# A minibinder interface with a *Faecalibacterium prausnitzii* peptidase S24/S26A/S26B/S26C domain-containing protein

Target sequence: MPEDYGHLAEELRAGRPVATPTRGSSMEPLLYEGKTVAVVVPLSGPLRRGDVALYRRDSGLFVLHRVVSVRGGGYLLRGDNCYYQEQVRPGQMLGVLAEVVRNGKTIRVTDVRYRCYTAFWLANYPVRAFFHRFPLKKWPYYFAHLPTLLHKKFTQHRNHS

Starting binder sequence: METKEERFRRERREFEREFERKFFEFRRKQEENGGKDPKEDEKEFRKLLKEFYEKIRNANAFQ

Here is the predicted structure of the unmutated complex.
Amino acid sequence: MPEDYGHLAEELRAGRPVATPTRGSSMEPLLYEGKTVAVVVPLSGPLRRGDVALYRRDSGLFVLHRVVSVRGGGYLLRGDNCYYQEQVRPGQMLGVLAEVVRNGKTIRVTDVRYRCYTAFWLANYPVRAFFHRFPLKKWPYYFAHLPTLLHKKFTQHRNHS
Amino acid sequence: METKEERFRRERREFEREFERKFFEFRRKQEENGGKDPKEDEKEFRKLLKEFYEKIRNANAFQ
């Protein structure tokens, strides 16, 4: 069953582009399940940081995630909406994202707006990871643990405001 | 002998092939028209996606 590589793998090995409705939320805000279509093409060479690759995990699952680092004959991959990285071997790679279609409009990976998004998203990951670890909704909790005098001085009871 | 899971996976592949064919036809038509009518393009694109997800949902519901 996973060993048949599915329709996408067959077409990509034959050198043809494929198009698939996107699944899951791991590539938000680029890809949204039910709203976007990913167009994937066969590999023409080694992948680079910033490319979005289609690959097959050892479990048989097909995944579409971004290359965040190229190291030691392999790749580190992360979904745009994920906070973990995955080591992937070159032999697992099936293709690379060429286009995203959203609301009937085509976004090509060569478009300036896409390249800007990619650069911005890679660059802001440390900030996104920080707030993932320390969500804003918990910031009042952090301040509520200041010394009792400071806490008492800065917090007003609702019945006295 | 084909299990229910194997049948669903086969049916899903068939729906994916059908979607892909229709999607590339949509794109070919859009390129020929130069994207003249963005609202019609959006409507047709949504229809393609809706049809695909309805087929997947219906096939999954009858397992």

All structures and changes in binding described here were computed rather than measured.

## Helix 1 and the target's strands

The first mutant combined E20N and R27K in binder helix 1. E20 had hydrogen-bonded to target H7 and the A19 backbone and lain against V18, while R27 had engaged target E99 and T106. Under these replacements, predicted binding was better, and the mutant became the parent sequence. N20 kept the backbone bond, K27 kept the E99 salt bridge and T106 hydrogen bond, and binder F24 newly reached target P17 and V39. Smaller side chains may have allowed closer nonpolar packing, although neither replacement was tested alone.

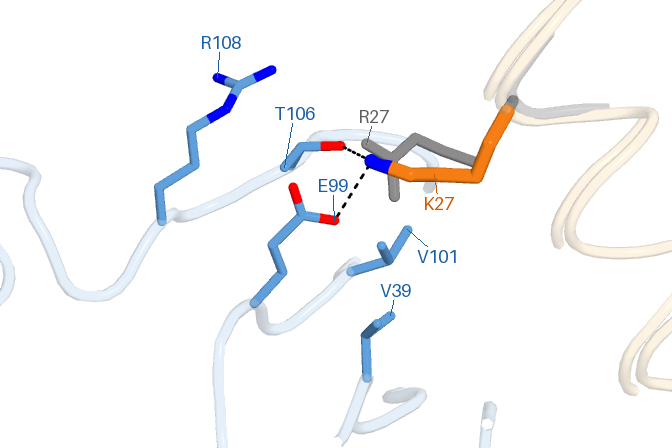
R27K beside target E99, T106 and R108, with the old side chain gray, the new one orange and target residues blue. Dashes in these pictures mark polar contacts in a single prediction; the text follows the consensus of the predictions, so the two can differ.

N20F and F24Y altered the asparagine bonded to the target A19 backbone and the ring resting on target P17, V18, A19 and V39. Modelled binding strength seemed lower than for the parent sequence. F20 covered P17 through A19 but could not hydrogen-bond, and Y24 only grazed A19 and V39. Either loss could have been responsible.

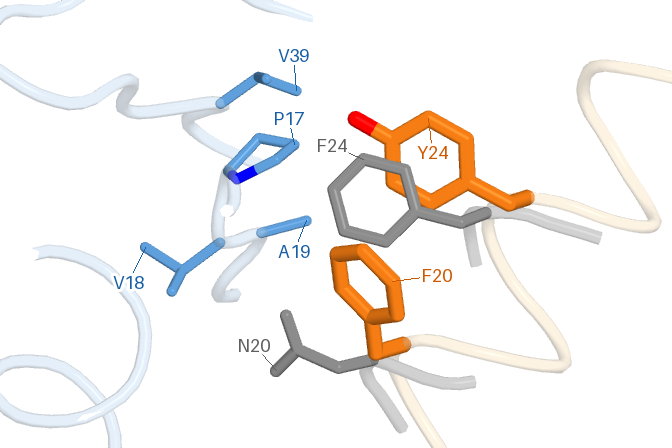
N20F and F24Y beside target P17, V18, A19 and V39.

## Contacts along both helices

Y53F and F62Q lay in helix 2. Y53 had touched target P21 and G34 and hydrogen-bonded to the T22 backbone, whereas F62 had no stable contact. The predicted effect on binding was positive, and this mutant became the parent sequence. F53 gave up the hydrogen bond but added packing against target R23, while Q62 stayed off the interface. The hydroxyl thus appeared dispensable, though a contribution from F62Q could not be excluded.

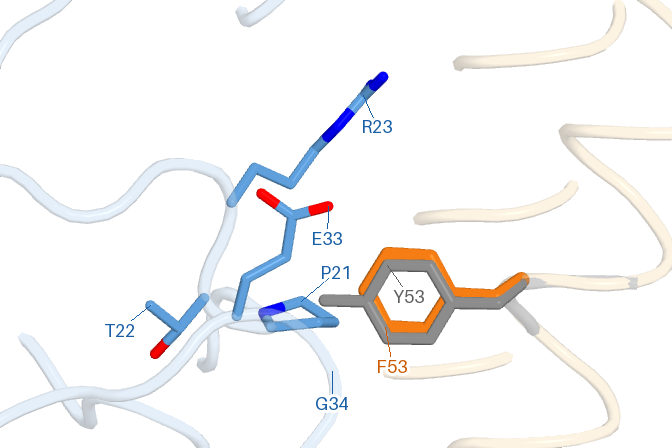
Y53F beside target P21, T22, R23 and G34.

R13P removed a salt bridge to target D4, and was paired with F24Y at the nonpolar patch around target V18. The variant's predicted affinity probably sank below that of the parent sequence. P13 merely brushed target H7, and Y24 retained only A19. Proline may have disturbed the helix, but tyrosine had again packed less extensively than phenylalanine, suggesting that its hydroxyl suited this patch poorly.

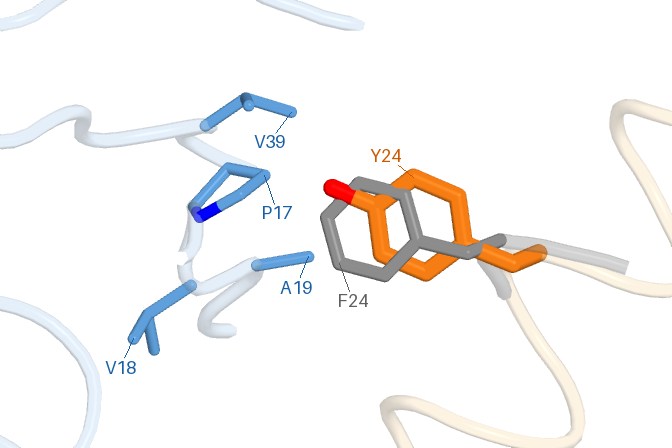
F24Y beside target P17, V18, A19 and V39.

E42K reversed a charge lying against target N103, and A59V changed a residue without steady contact. Under this pair, computed binding was essentially unaffected. K42 still touched N103 and V59 made no lasting contact, so the charge at position 42 seemed unimportant.

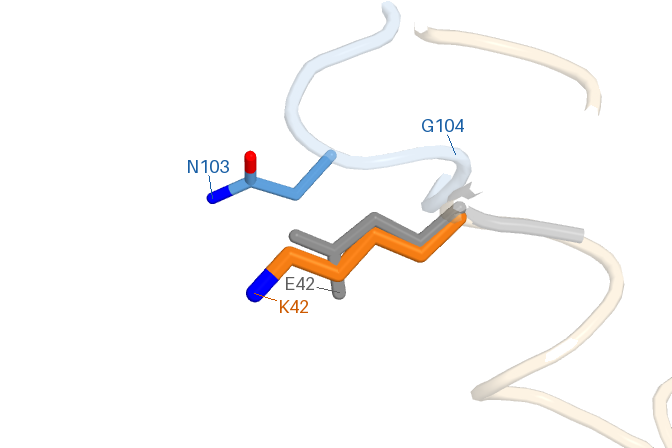
E42K beside target N103 and G104.

R17A and E32A shortened two helix 1 residues, of which only R17 had rested on the target, at H7. Predicted binding strength seemed level with the parent sequence. A17 scarcely reached H7, but binder R13 now packed there and may have compensated.

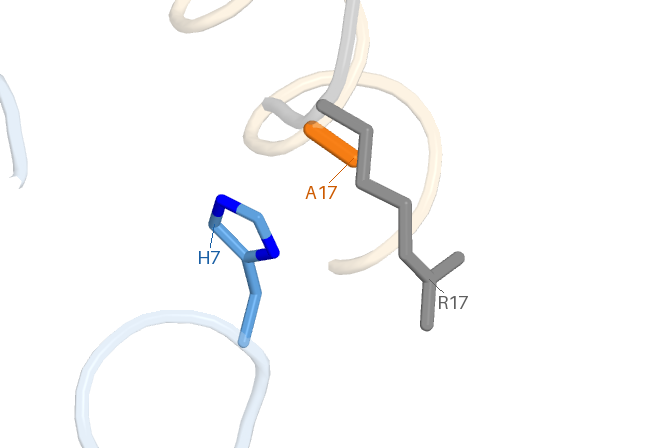
R17A beside target H7.

L49W and F53N changed neighbors in helix 2: L49 had contacted target P21, K35 and V37, and F53 target P21, R23 and G34. The modelled effect on binding was negative. W49 spread onto T22, G34 and T36, while N53 lost steady contact. Crowding by tryptophan or loss of the ring at 53 could have outweighed that broader coverage.

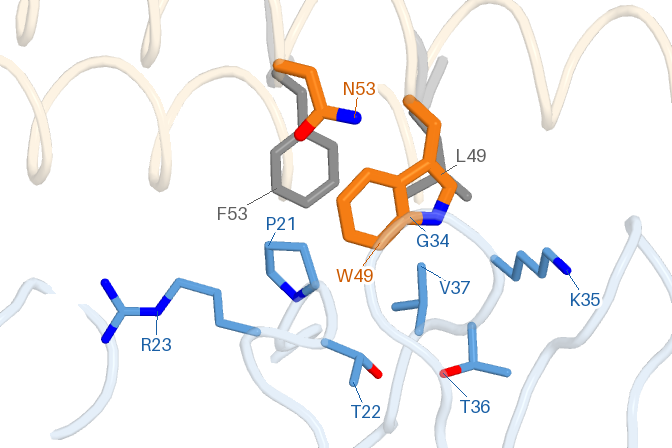
L49W and F53N beside target P21, R23, G34 and V37.

E16R and R17A faced the target's N-terminal segment, where E16 had skimmed D4, Y5 and H7, and R17 had lain on H7. Predicted affinity probably stayed level with the parent sequence. R16 formed a salt bridge with target E3, and A17 touched H7. An ion pair at this edge may have been too exposed to water to add much.

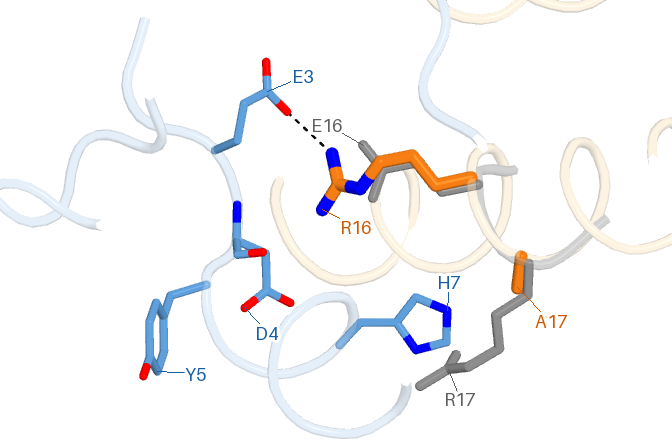
E16R and R17A beside target E3, D4, Y5 and H7.

F19I replaced a helix 1 ring seated on target P21 and V37, while E42Q neutralized the residue beside target N103. Under these replacements, predicted binding was far worse. The complex could not be modelled reliably, so no new contacts could be assigned. Because position 42 had tolerated lysine, F19I was the likelier cause: branched isoleucine may not have filled the ring's place.

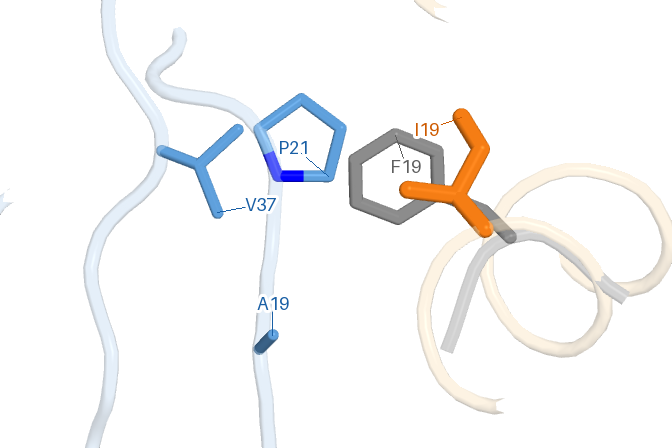
F19I beside target A19, P21 and V37.

E42A and F45D altered the contact with target N103 and a helix 2 ring spanning target T36, V37 and V101 through G104. Computed binding strength seemed level with the parent sequence. A42 still touched N103, and D45 hydrogen-bonded to the backbone of N103 and G104. These bonds to the loop may have offset the lost nonpolar packing.

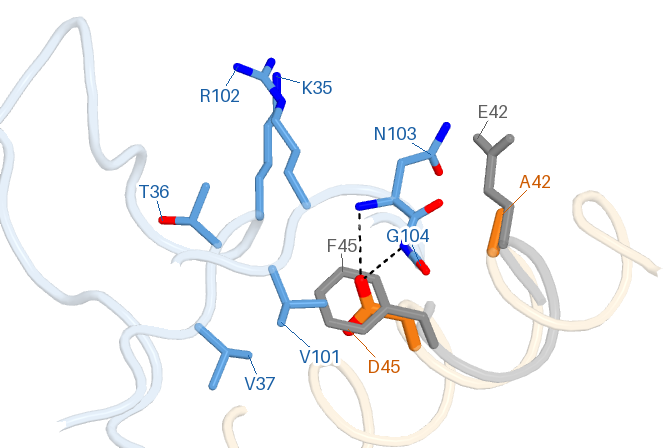
F45D and E42A beside target V37, V101, N103 and G104.

## The target's N-terminal segment and binding loops

E16P and R17F replaced the binder's light contact with target D4, Y5 and H7 and its arginine against H7. The predicted effect on binding was negative. P16 touched target L8, and F17 touched H7 and E11. Proline lacks the amide hydrogen needed within a helix, so distortion was plausible, although F17 may have shared the cost.

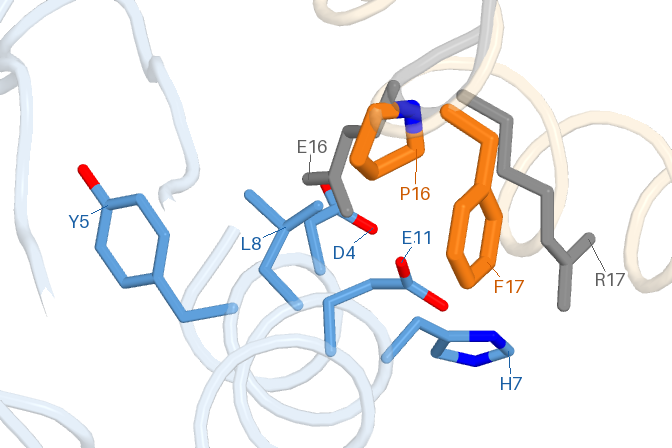
E16P and R17F beside target H7, L8 and E11.

E16R and R17E swapped the charges of the same two residues near target H7. The variant's modelled affinity probably remained level with the parent sequence. R16 paired with target E3, bonded to the D4 backbone and packed along D4, Y5 and H7, while E17 hardly met H7. Additional polar contacts at this edge again appeared to bring little.

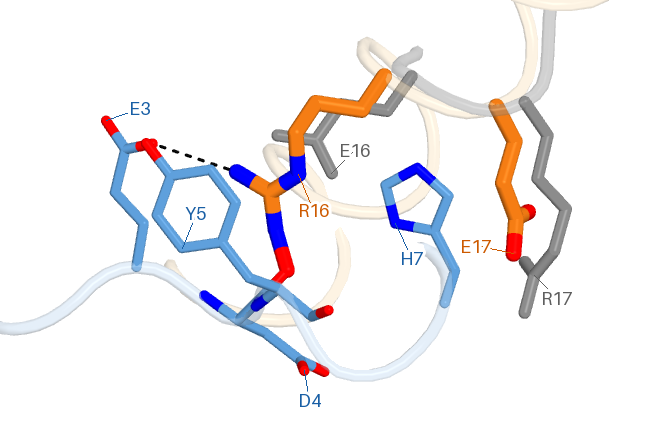
E16R and R17E beside target E3, D4, Y5 and H7.

F45A removed the ring spanning target V37 and the N103 loop, and F53Y restored tyrosine where phenylalanine had met target P21, R23 and G34. Under this combination, predicted binding was worse. A45 only grazed N103 and G104, while Y53 bonded to the T22 and G34 backbone but left R23. Unlike aspartate, alanine offered no hydrogen bonds in exchange for the ring, though the reversion at 53 may also have mattered.

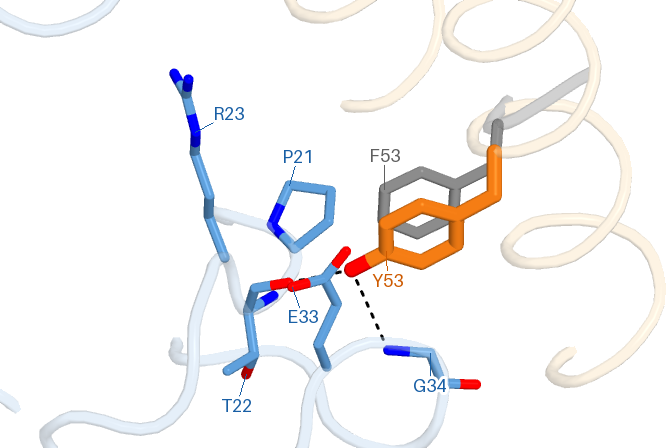
F53Y beside target P21, T22, R23 and G34.

E16Q and Q30Y changed the glutamate skimming target D4, Y5 and H7 and the helix 1 glutamine bonded to the target G104 backbone. Predicted binding strength seemed lower than for the parent sequence. Q16 packed against H7, whereas Y30 lost the bond and barely reached G104. Since position 16 had accepted arginine, that lost bond was the more probable explanation.

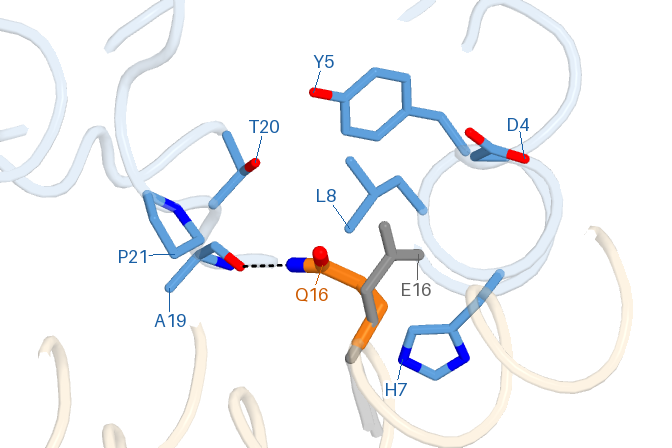
E16Q beside target D4, Y5 and H7.

R9Q replaced a helix 1 residue lying on target D4, and F53E the ring against target P21, R23 and G34. The computed effect on binding was neutral. Q9 shifted to target E3, and E53 kept only a marginal contact with G34. The contacts did not explain this tolerance, which showed that a ring at 53 was not always required.

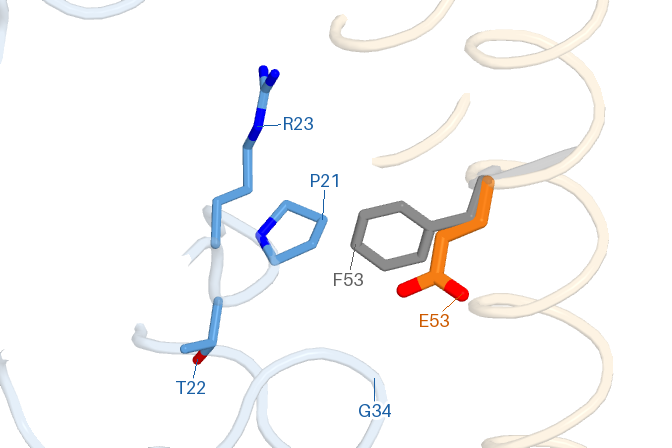
F53E beside target P21, R23 and G34.

E16Y enlarged the residue loosely facing target D4, Y5 and H7, while R46S shortened a helix 2 residue hydrogen-bonded to target N103. Predicted affinity probably stayed level with the parent sequence. Y16 bonded to target Y5 and R23 and packed on Y5, H7 and P21, whereas S46 lost contact. The gain and loss may have cancelled, or both may have been minor.

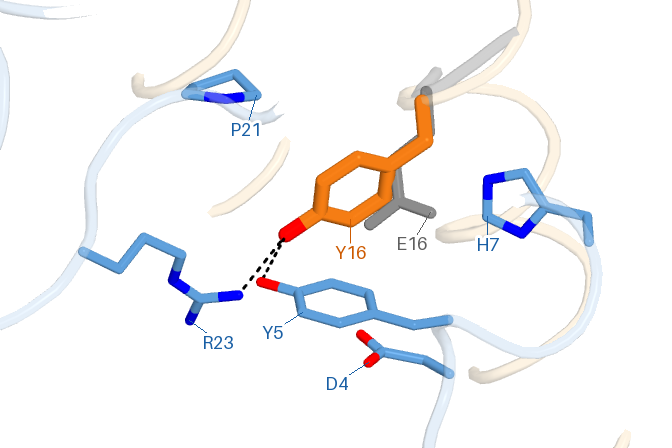
E16Y beside target Y5, H7, P21 and R23.

## The nonpolar surface around target V37

F23V shrank the helix 1 ring covering target A19, V37, V39 and V101, and F53V the ring beside target P21, R23 and G34. Under these replacements, modelled binding was worse. V23 reached only A19 and V37, V53 lost steady contact, and binder K27 lost its bond to target T106. Given the tolerance of glutamate at 53, incomplete coverage of the valines at position 23 was the likelier cause.

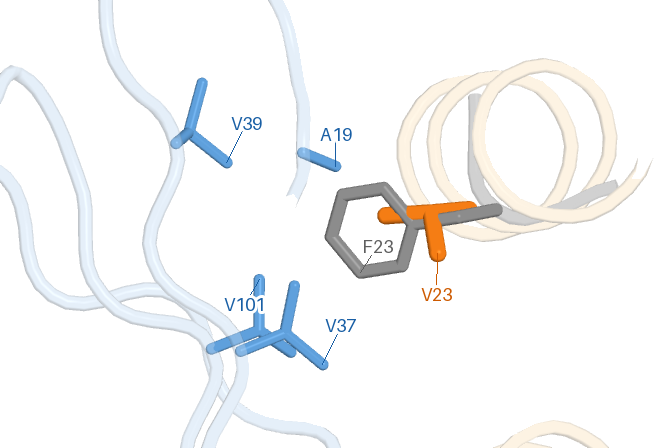
F23V beside target A19, V37, V39 and V101.

## What the predictions favored

The best design carried E20N, R27K, Y53F and F62Q, and was predicted to bind better than the starting binder, with a confidently modelled interface.

Final binder sequence: METKEERFRRERREFEREFNRKFFEFKRKQEENGGKDPKEDEKEFRKLLKEFFEKIRNANAQQ

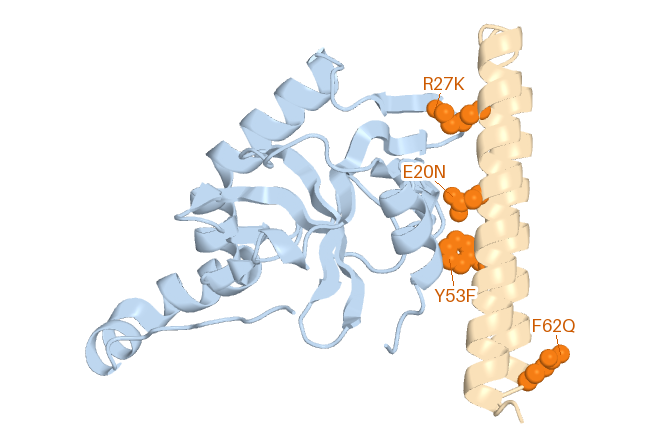
The whole final complex, with the target pale blue, the binder pale orange and side chains that differ from the start as orange spheres.

Because replacements came in pairs, the preferences at individual positions remained inferences. The predictions favored phenylalanines at binder positions 19, 23 and 24, covering the target's nonpolar surface of P17, V18, A19, P21, V37, V39 and V101, with L49 and F52 alongside. Around these, they favored asparagine at 20 and glutamine at 30 to bond to the target backbone, and lysine at 27 to meet target E99 and T106.

Binder position 45 accepted either a packing ring or an aspartate bonded to the target's N103 loop. Phenylalanine was the best-supported choice at 53, although glutamate was tolerated. Positions 16, 17 and 42 accepted varied charges, and extra contacts with the target's N-terminal segment brought no net predicted gain. The predictions argued against prolines within helix 1, tyrosine at 24 or 30, alanine at 45, tryptophan at 49 combined with asparagine at 53, and smaller branched side chains at 23 and, above all, 19.